Client: The target is a WbuC family cupin fold metalloprotein from Oligoflexus: MTEHNEDSSLAGRRVQTVDQTLLNQVSSQAQSSPRKRMNHNLHQLEDRVQRMLNALEPATYVRPHRHLDPPKFETFVILRGKTAVLIFSDEGRIENCIILSPNQTCIVDIPPGTWHSLVALEPGTVLIEAKDGPYIASTDKDFAAWAPRENSRDAAVWLEEVTHWILRHLSSQQGLPDENISARFHF

The starting minibinder is: GIDFEAYAENAAPFLDQYAVKLKEGKSSGFSQEAKEKLKRLPELSPEEKVELYELIQELLKKQ

A model of the two together, with the target as the first chain:
């Protein structure tokens, strides 16, 4: 008769690894979820550093937000796919658009108080996120008042138009702006 | 004041994870009340989602 450890994640802290099987699983869960996203936590909620996988899809709406009360540093590393990280002014104008992909710019480090969102540009996009903890749901994110609420019709429209803006922005190698969308979203 | 909509949006990633655990039969730490509410997750109000999140957090602390 040998001992069986049925729940090692609860019994103590162990070295954890992330392999392609886990990345495929979390992407599959995101693709089948109503929100088109899924997290996989490497941390416990009481930990002083949150570490989690974020699986995103092109249809995923990440409501523009910041971390100020309490302040949190937040680092994203892209593991698969492609995503735009949008940085906004207080009024909702896009101030920067940072494209993450594993073979190019692959890390973004976001200080507290910075309005941001993520828009996946490829199916099966997965990032790892590190953020100050502990996790407290009532105060984790400050959502931007100018950004539509999740699951609203306005959120779907906003996501479609921002994605279009991103793709046109990326194709504009000579700096000729496409101004059609910016007036609508304070770009 | 408590903004239940923002709180529920912040808790949504965890409620999604708990719903997956329920569908996969990996929910032995959840009470019957939590399981029943998770089955109706899209129908819950923001306040009900917050209450469900806090219920499950309390249940998980006892492990």
């Amino acid at each position: 008769m040998t001992e069986h450890n049925e729940d090692s994640s609860l019994a103590g802290r162990r070295v954890q690894t992330v392999d392609q099987t886990l990345l495929n699983q979390v992407s599959s869960q995101a693709q089948s979820s109503p929100r088109k996203r899924m997290n996989h936590n490497l941390h416990q909620l009481e930990d002083r550093v949150q570490r989690m996988l974020n699986a995103l899809e092109p249809a995923t709406y990440v409501r523009p937000h910041r971390h100020l009360d309490p302040p949190k540093f937040e680092t994203f590393v892209i593991l698969r796919g492609k995503t735009a990280v949008l940085i906004f002014s207080d009024e909702g104008r896009i101030e920067n658009c940072i494209i993450l992909s594993p073979n190019q710019t692959c890390i973004v480090d976001i200080p507290p108080g910075t309005w941001h969102s993520l828009v996946a540009l490829e199916p099966g996009t997965v990032l790892i996120e590190a953020k100050d903890g502990p996790y407290i749901a009532s105060t984790d994110k400050d959502f931007a008042a100018w950004a539509p609420r999740e699951n609203s019709r306005d959120a779907a429209v906003w996501l479609e138009e921002v994605t279009h803006w991103i793709l046109r922005h990326l194709s504009s190698q000579q700096g000729l702006p496409d101004e059609n969308i910016s007036a609508r979203f304070h770009f | 004041g408590i903004d239940f909509e923002a709180y529920a949006e912040n808790a949504a990633p965890f409620l999604d994870q708990y719903a997956v655990k329920l569908k996969e039969g990996k929910s032995s730490g959840f009470s019957q009340e939590a399981k029943e509410k998770l089955k109706r997750l899209p129908e819950l109000s923001p306040e009900e989602k917050v209450e469900l999140y806090e219920l499950i957090q309390e249940l998980l602390k006892k492990q």

Consultant: All structures and binding effects here come from computation, not measurement.

Client: What does p.Ala6Lys + p.Tyr7Phe + p.Ala11Val + p.Val20Ile do? In the binder's first helix, Ala6 touches target Phe143, Tyr7 target Ala137 and Ser138, and Val20 target Met38; Ala11 grazes target Tyr135 and Ala137.

Consultant: Predicted binding is weaker. No reliable pose emerges, so the cause is unclear.

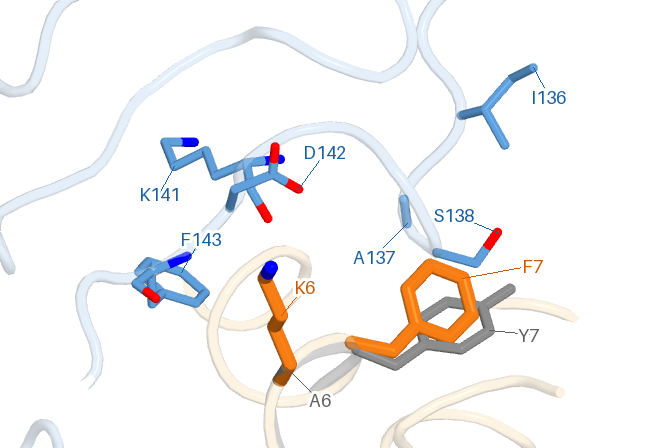
p.Tyr7Phe and p.Ala6Lys overlaid on the parent's pose near target Ala137, Ser138 and Phe143, with old side chains gray, new ones orange and target residues blue. Each close-up shows one of several predicted models, with close polar atoms joined by dashes; a bond that most other predictions lack is treated as absent in the text.

Client: And p.Glu9Phe + p.Ala11Gly? Binder Glu9 salt-bridges target Arg63 and lies against target Phe143 and Glu150.

Consultant: Predicted affinity falls, with no dependable placement. Losing the charge pair could matter, as could glycine loosening the helix.

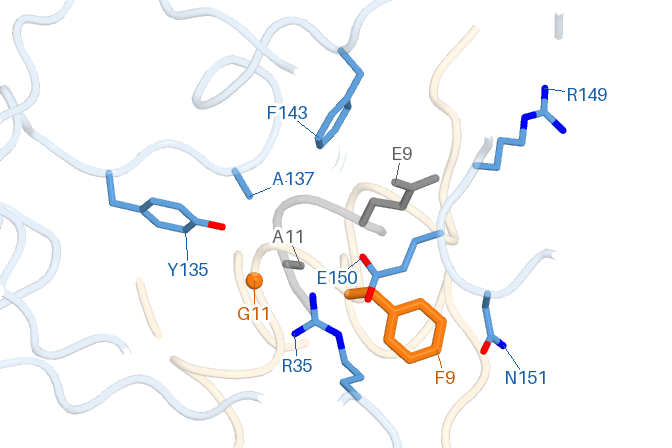
p.Glu9Phe and p.Ala11Gly near target Tyr135, Phe143 and Glu150.

Client: What about p.Glu5Met + p.Asn10Phe + p.Pro13Asp? Binder Glu5 pairs with target Arg149, Asn10 hydrogen-bonds to the target backbone at Ala137 and Lys141, and Pro13 brushes target Arg35 and Asn39.

Consultant: This is predicted to weaken binding, leaving the pose uncertain. Phenylalanine cannot make asparagine's side-chain hydrogen bonds, which may contribute.

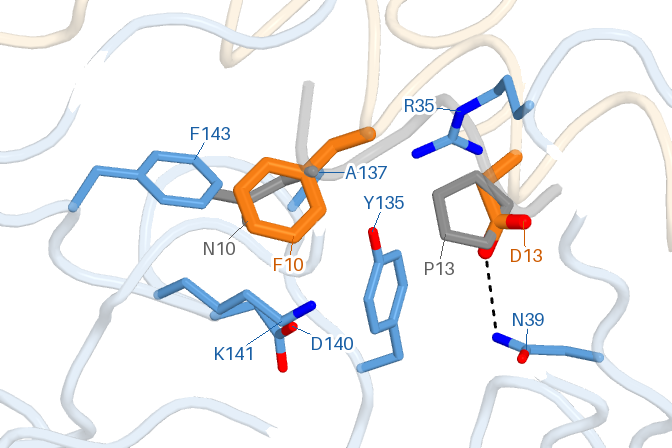
p.Asn10Phe and p.Pro13Asp near target Arg35, Ala137 and Lys141.

Client: And p.Glu5Arg + p.Tyr53Arg? Tyr53, in the binder's third helix, rests on target Ala137.

Consultant: The variant is predicted to bind more weakly and has no convincing pose. Arginine at binder position 5 might repel target Arg149.

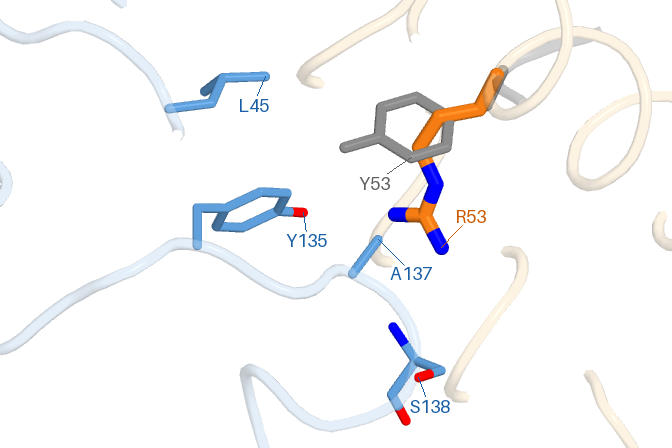
p.Tyr53Arg overlaid on the parent's pose near target Tyr135 and Ala137.

Client: How about p.Glu9Asp + p.Gln57Glu? Binder Gln57 only skims target Leu45.

Consultant: Predicted binding is essentially unchanged. Binder Asp9 still reaches target Arg63 and Phe143, so a shorter acid seems sufficient. The parent stays.

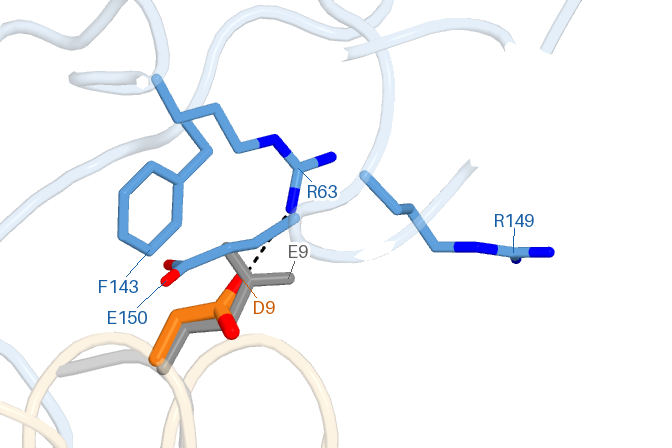
p.Glu9Asp near target Arg63, Phe143 and Glu150.

Client: And p.Asp3Pro + p.Glu9Pro + p.Ala11Met? Binder Asp3 sits in a loop without lasting target contact.

Consultant: Predicted affinity falls, and the pose is unresolved. Proline at 9 removes the acid and may distort the binder's helix.

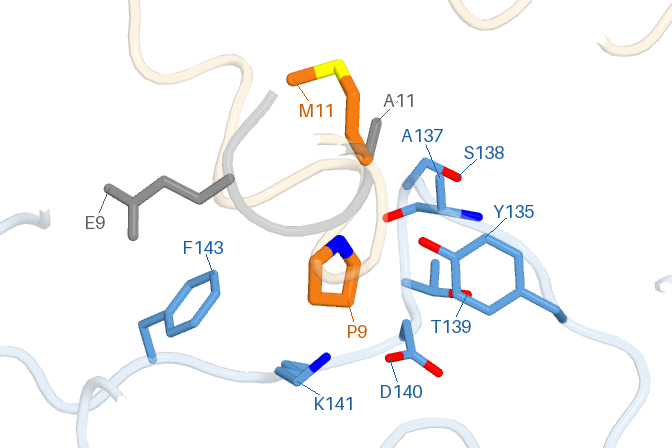
p.Glu9Pro and p.Ala11Met overlaid on the parent's pose near target Tyr135, Ala137 and Phe143.

Client: What of p.Ala6Ser + p.Asp16Val + p.Gln17Thr + p.Glu24Thr? Binder Asp16 salt-bridges target Arg35, Gln17 hydrogen-bonds to target Asn39 and Asn41, and Glu24 grazes target Gln29.

Consultant: Predicted binding is weaker, without a trustworthy pose. Valine has no charge, and threonine may be too short to replace Gln17.

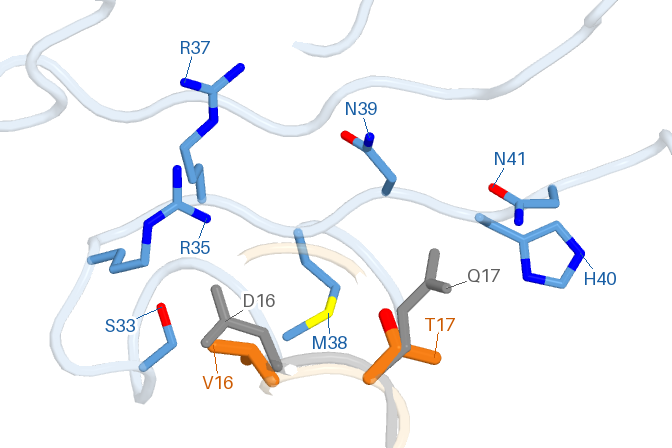
p.Gln17Thr and p.Asp16Val overlaid on the parent's pose near target Arg35, Asn39 and Asn41.

Client: And p.Ala11His + p.Gln57Glu, at two lightly touching binder positions?

Consultant: Predicted affinity holds about level, so the parent stays. Binder His11 hydrogen-bonds to target Tyr135, but Asn10 loses target Lys141 and Tyr53 loses target Ala137, perhaps cancelling the gain.

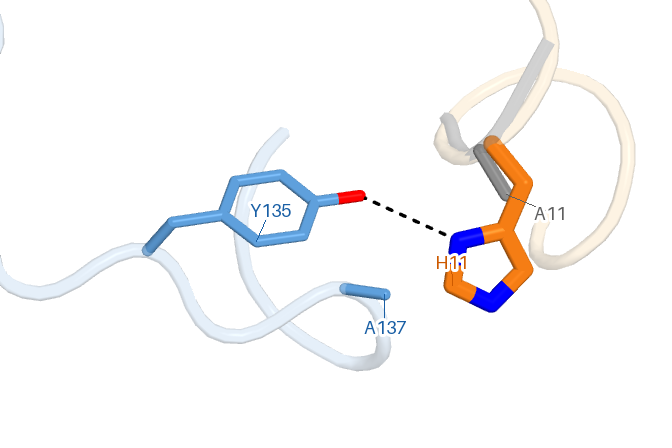
p.Ala11His near target Tyr135 and Ala137.

Client: What about p.Ala12Leu + p.Pro13Asp? Binder Ala12 lies against target Arg35, which Pro13 just brushes.

Consultant: This is predicted to strengthen binding greatly, and becomes the parent. Binder Leu12 keeps that contact, while Asp13 salt-bridges target Arg35, Arg37 and Lys141. An acid plausibly suits this basic cluster, and removing proline may steady the helix. Neither substitution is tested alone, and Asp13 did not rescue the earlier variant carrying Phe10.

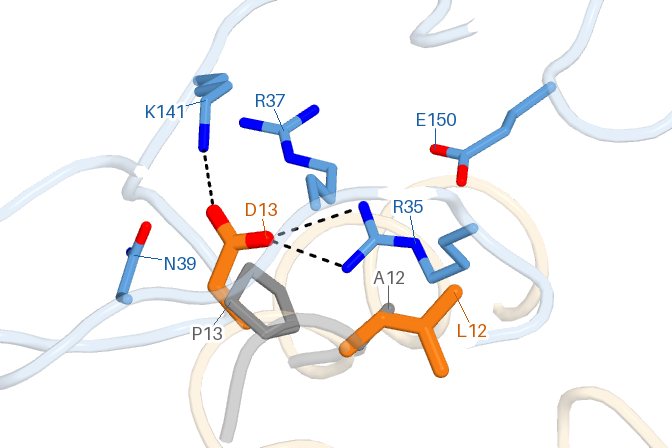
p.Pro13Asp and p.Ala12Leu near target Arg35, Arg37 and Lys141.

Client: And p.Ala11Ile + p.Phe14Gln + p.Lys39Ala + p.Tyr53Phe? Binder Phe14 touches target Leu45 and Tyr135. Tyr53 now touches target Tyr135 too and hydrogen-bonds to the backbone of target Ala137. Lys39, in the binder's second helix, has no steady partner.

Consultant: Predicted affinity rises, and all are carried forward. Binder Gln14 hydrogen-bonds to target Asn41, Ile11 meets target Ala137, and Phe53 keeps the ring packing without the hydrogen bond. The new polar link may help, but the credit cannot be divided.

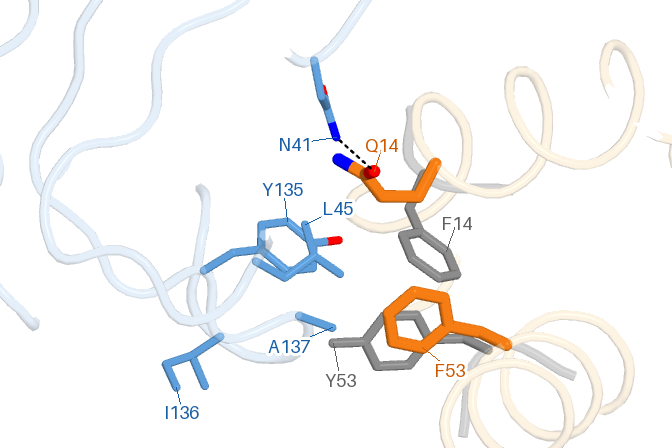
p.Tyr53Phe and p.Phe14Gln near target Asn41, Tyr135 and Ala137.

Client: How about p.Gln17Lys + p.Val20Ile? Binder Gln17 bonds to target Asn41's side chain and backbone; Val20 sits against target Gln29 and Met38.

Consultant: Predicted binding is much weaker. Binder Lys17 bonds to target Asn39 instead, Gln14 also loses target Asn41, and Ile20 and Glu24 lose target Gln29. Unlike an amide, lysine only donates hydrogen bonds, which may unsettle this network.

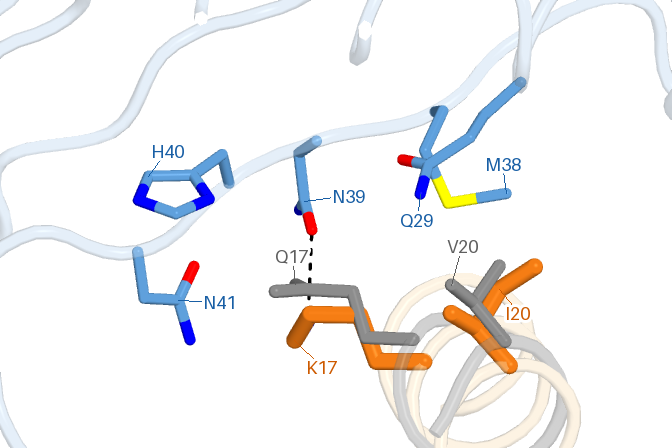
p.Gln17Lys and p.Val20Ile near target Gln29, Met38 and Asn41.

Client: And p.Asn10His + p.Asp16Gly + p.Gln57Ala? Binder Asn10 still grips the target backbone, and Asp16 holds target Arg35 and Met38.

Consultant: Predicted affinity falls sharply. Binder His10 touches target Lys141 and Phe143 without the hydrogen bonds, and Gly16 gives up the salt bridge. Both losses probably count.

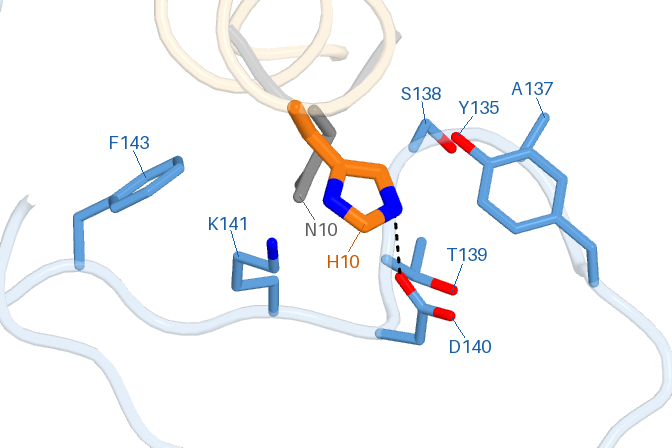
p.Asn10His near target Tyr135, Ala137, Lys141 and Phe143.

Client: What of p.Glu5Asp + p.Ala8Val + p.Pro42Glu? Binder Glu5 pairs with target Arg149; Ala8 and second-helix Pro42 have no steady partners.

Consultant: This design is predicted to bind more tightly and is the new parent. Binder Asp5 keeps the salt bridge, Glu42 reaches target Pro34, and Val8 stays clear. Other contacts come and go, so no single cause stands out.

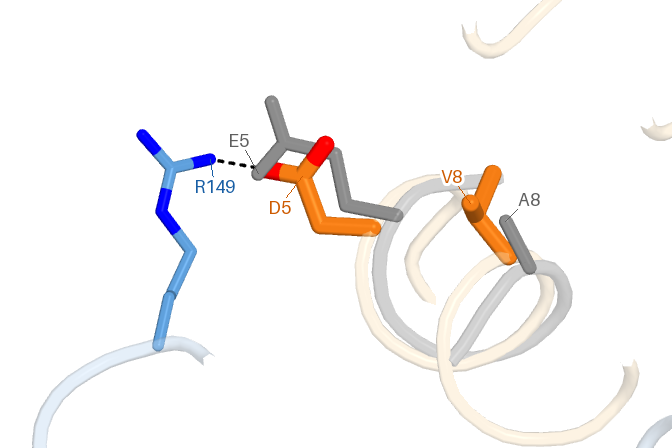
p.Glu5Asp and p.Ala8Val with target Arg149.

Client: And p.Asp5Ser + p.Asn10Ser + p.Asp13Arg + p.Glu42Tyr? The old residues meet the target's Arg149, backbone around Ala137, basic cluster and Pro34, respectively.

Consultant: Predicted binding is far weaker, with no credible pose. Binder Arg13 would face target Arg35 and Arg37, a likely repulsion compounding the other losses.

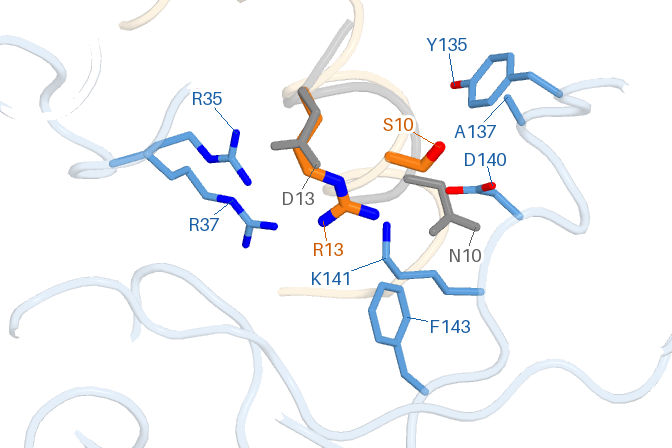
p.Asn10Ser and p.Asp13Arg overlaid on the parent's pose near target Arg35, Arg37 and Lys141.

Client: What about p.Ile2Val + p.Phe53Arg? Binder Ile2, in the opening loop, touches target Ser138; Phe53 lies on target Tyr135 and Ala137.

Consultant: They are predicted to weaken binding greatly. The binder shifts, Val2 hardly reaches target Ser138, and Arg53 finds no stable partner. That patch seems to prefer a ring to a flexible charge.

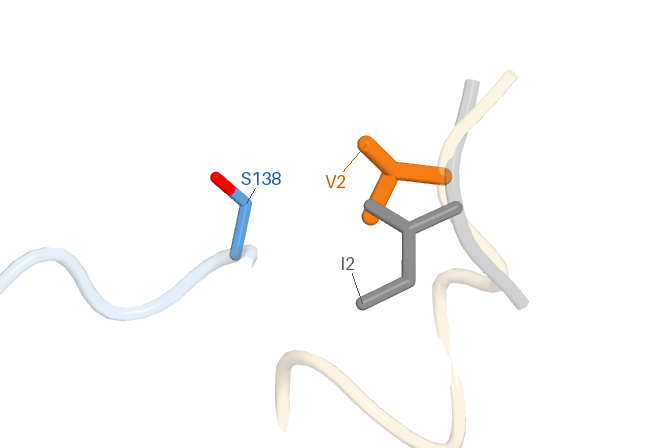
p.Ile2Val beside target Ser138.

Client: And p.Asp16Glu + p.Glu42Pro + p.Val50Met? Binder Asp16 pairs with target Arg35, Glu42 touches target Pro34, and Val50 has no regular contact.

Consultant: Predicted affinity falls steeply, and no pose is reliable. Earlier parents tolerated Pro42 and the charge at 16 is preserved, so the contacts offer little explanation.

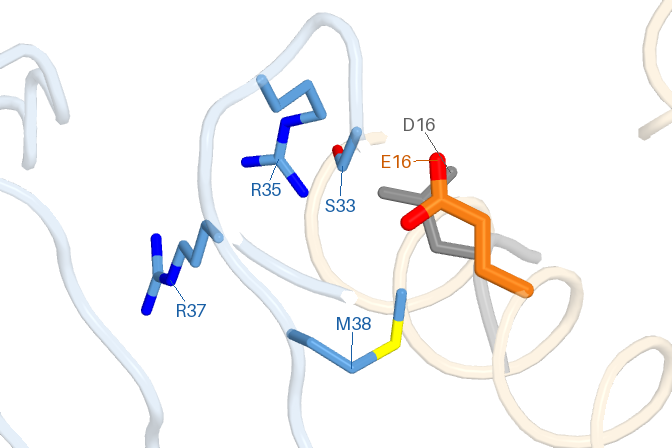
p.Asp16Glu near target Ser33, Arg35 and Met38.

Client: How about p.Ile2Leu + p.Asp16Glu + p.Gln57Lys + p.Leu60Ala? Binder Ile2 meets target Ser138, Gln57 skims target Leu45, and Leu60 has no steady partner.

Consultant: The variant is predicted to bind more weakly. Binder Glu16 keeps target Arg35 and adds a hydrogen bond to target Ser33, but Leu2 and Lys57 lose contact. An extra bond evidently guarantees no overall gain.

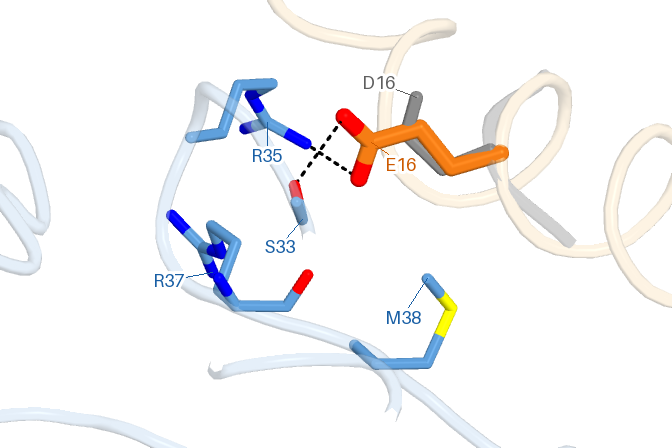
p.Asp16Glu with target Ser33, Arg35, Arg37 and Met38.

Client: And p.Val20Ala + p.Phe53Tyr + p.Leu60Arg + p.Gln63Arg? Binder Val20 touches target Gln29 and Met38, and Phe53 target Tyr135 and Ala137; Leu60 and terminal Gln63 have no lasting partners.

Consultant: Predicted binding is weaker. Binder Ala20 loses target Gln29, Tyr53 loses target Tyr135, and the arginines merely graze the surface. Reduced packing may be responsible.

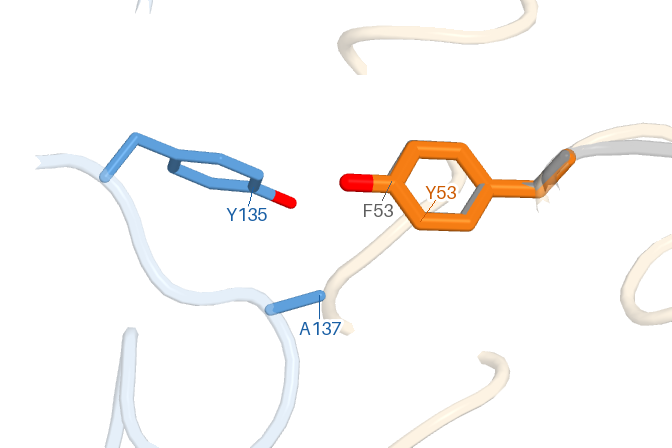
p.Phe53Tyr near target Tyr135 and Ala137.

Client: Which design is best overall?

Consultant: The parent made by p.Glu5Asp + p.Ala8Val + p.Pro42Glu, which also carries p.Ala12Leu + p.Pro13Asp and p.Ala11Ile + p.Phe14Gln + p.Lys39Ala + p.Tyr53Phe. It has a confidently modelled interface and is predicted to bind far more tightly than the start: GIDFDAYVENILDQLDQYAVKLKEGKSSGFSQEAKEKLARLEELSPEEKVELFELIQELLKKQ

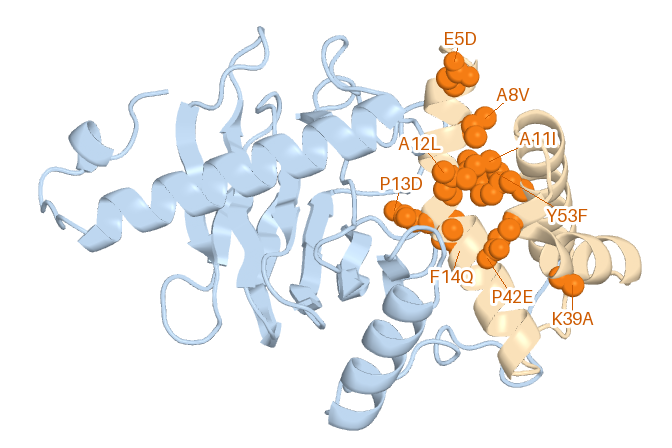
The final complex, with the target pale blue, the binder pale orange and side chains differing from the start as orange spheres.

Client: So what does this target want from a binder?

Consultant: The predictions favor a first helix with acids facing the target's arginines: binder position 5 at Arg149, 9 at Arg63, 13 at Arg35 and Arg37, and 16 at Arg35. They favor amides between these and alongside them, with binder Asn10 bonding to the target backbone at Ala137 and Lys141, and Gln14 and Gln17 to target Asn41. Packing comes from binder Leu12 on target Arg35, Val20 on target Met38 and Gln29, Phe53 on target Tyr135 and Ala137, and Ile2 and Tyr7 near target Ser138.

They disfavor removing or reversing those negative charges, replacing Asn10 or Gln17, putting arginine at 53, and probably proline or glycine within the first helix. Since every step combines substitutions, each preference remains an inference.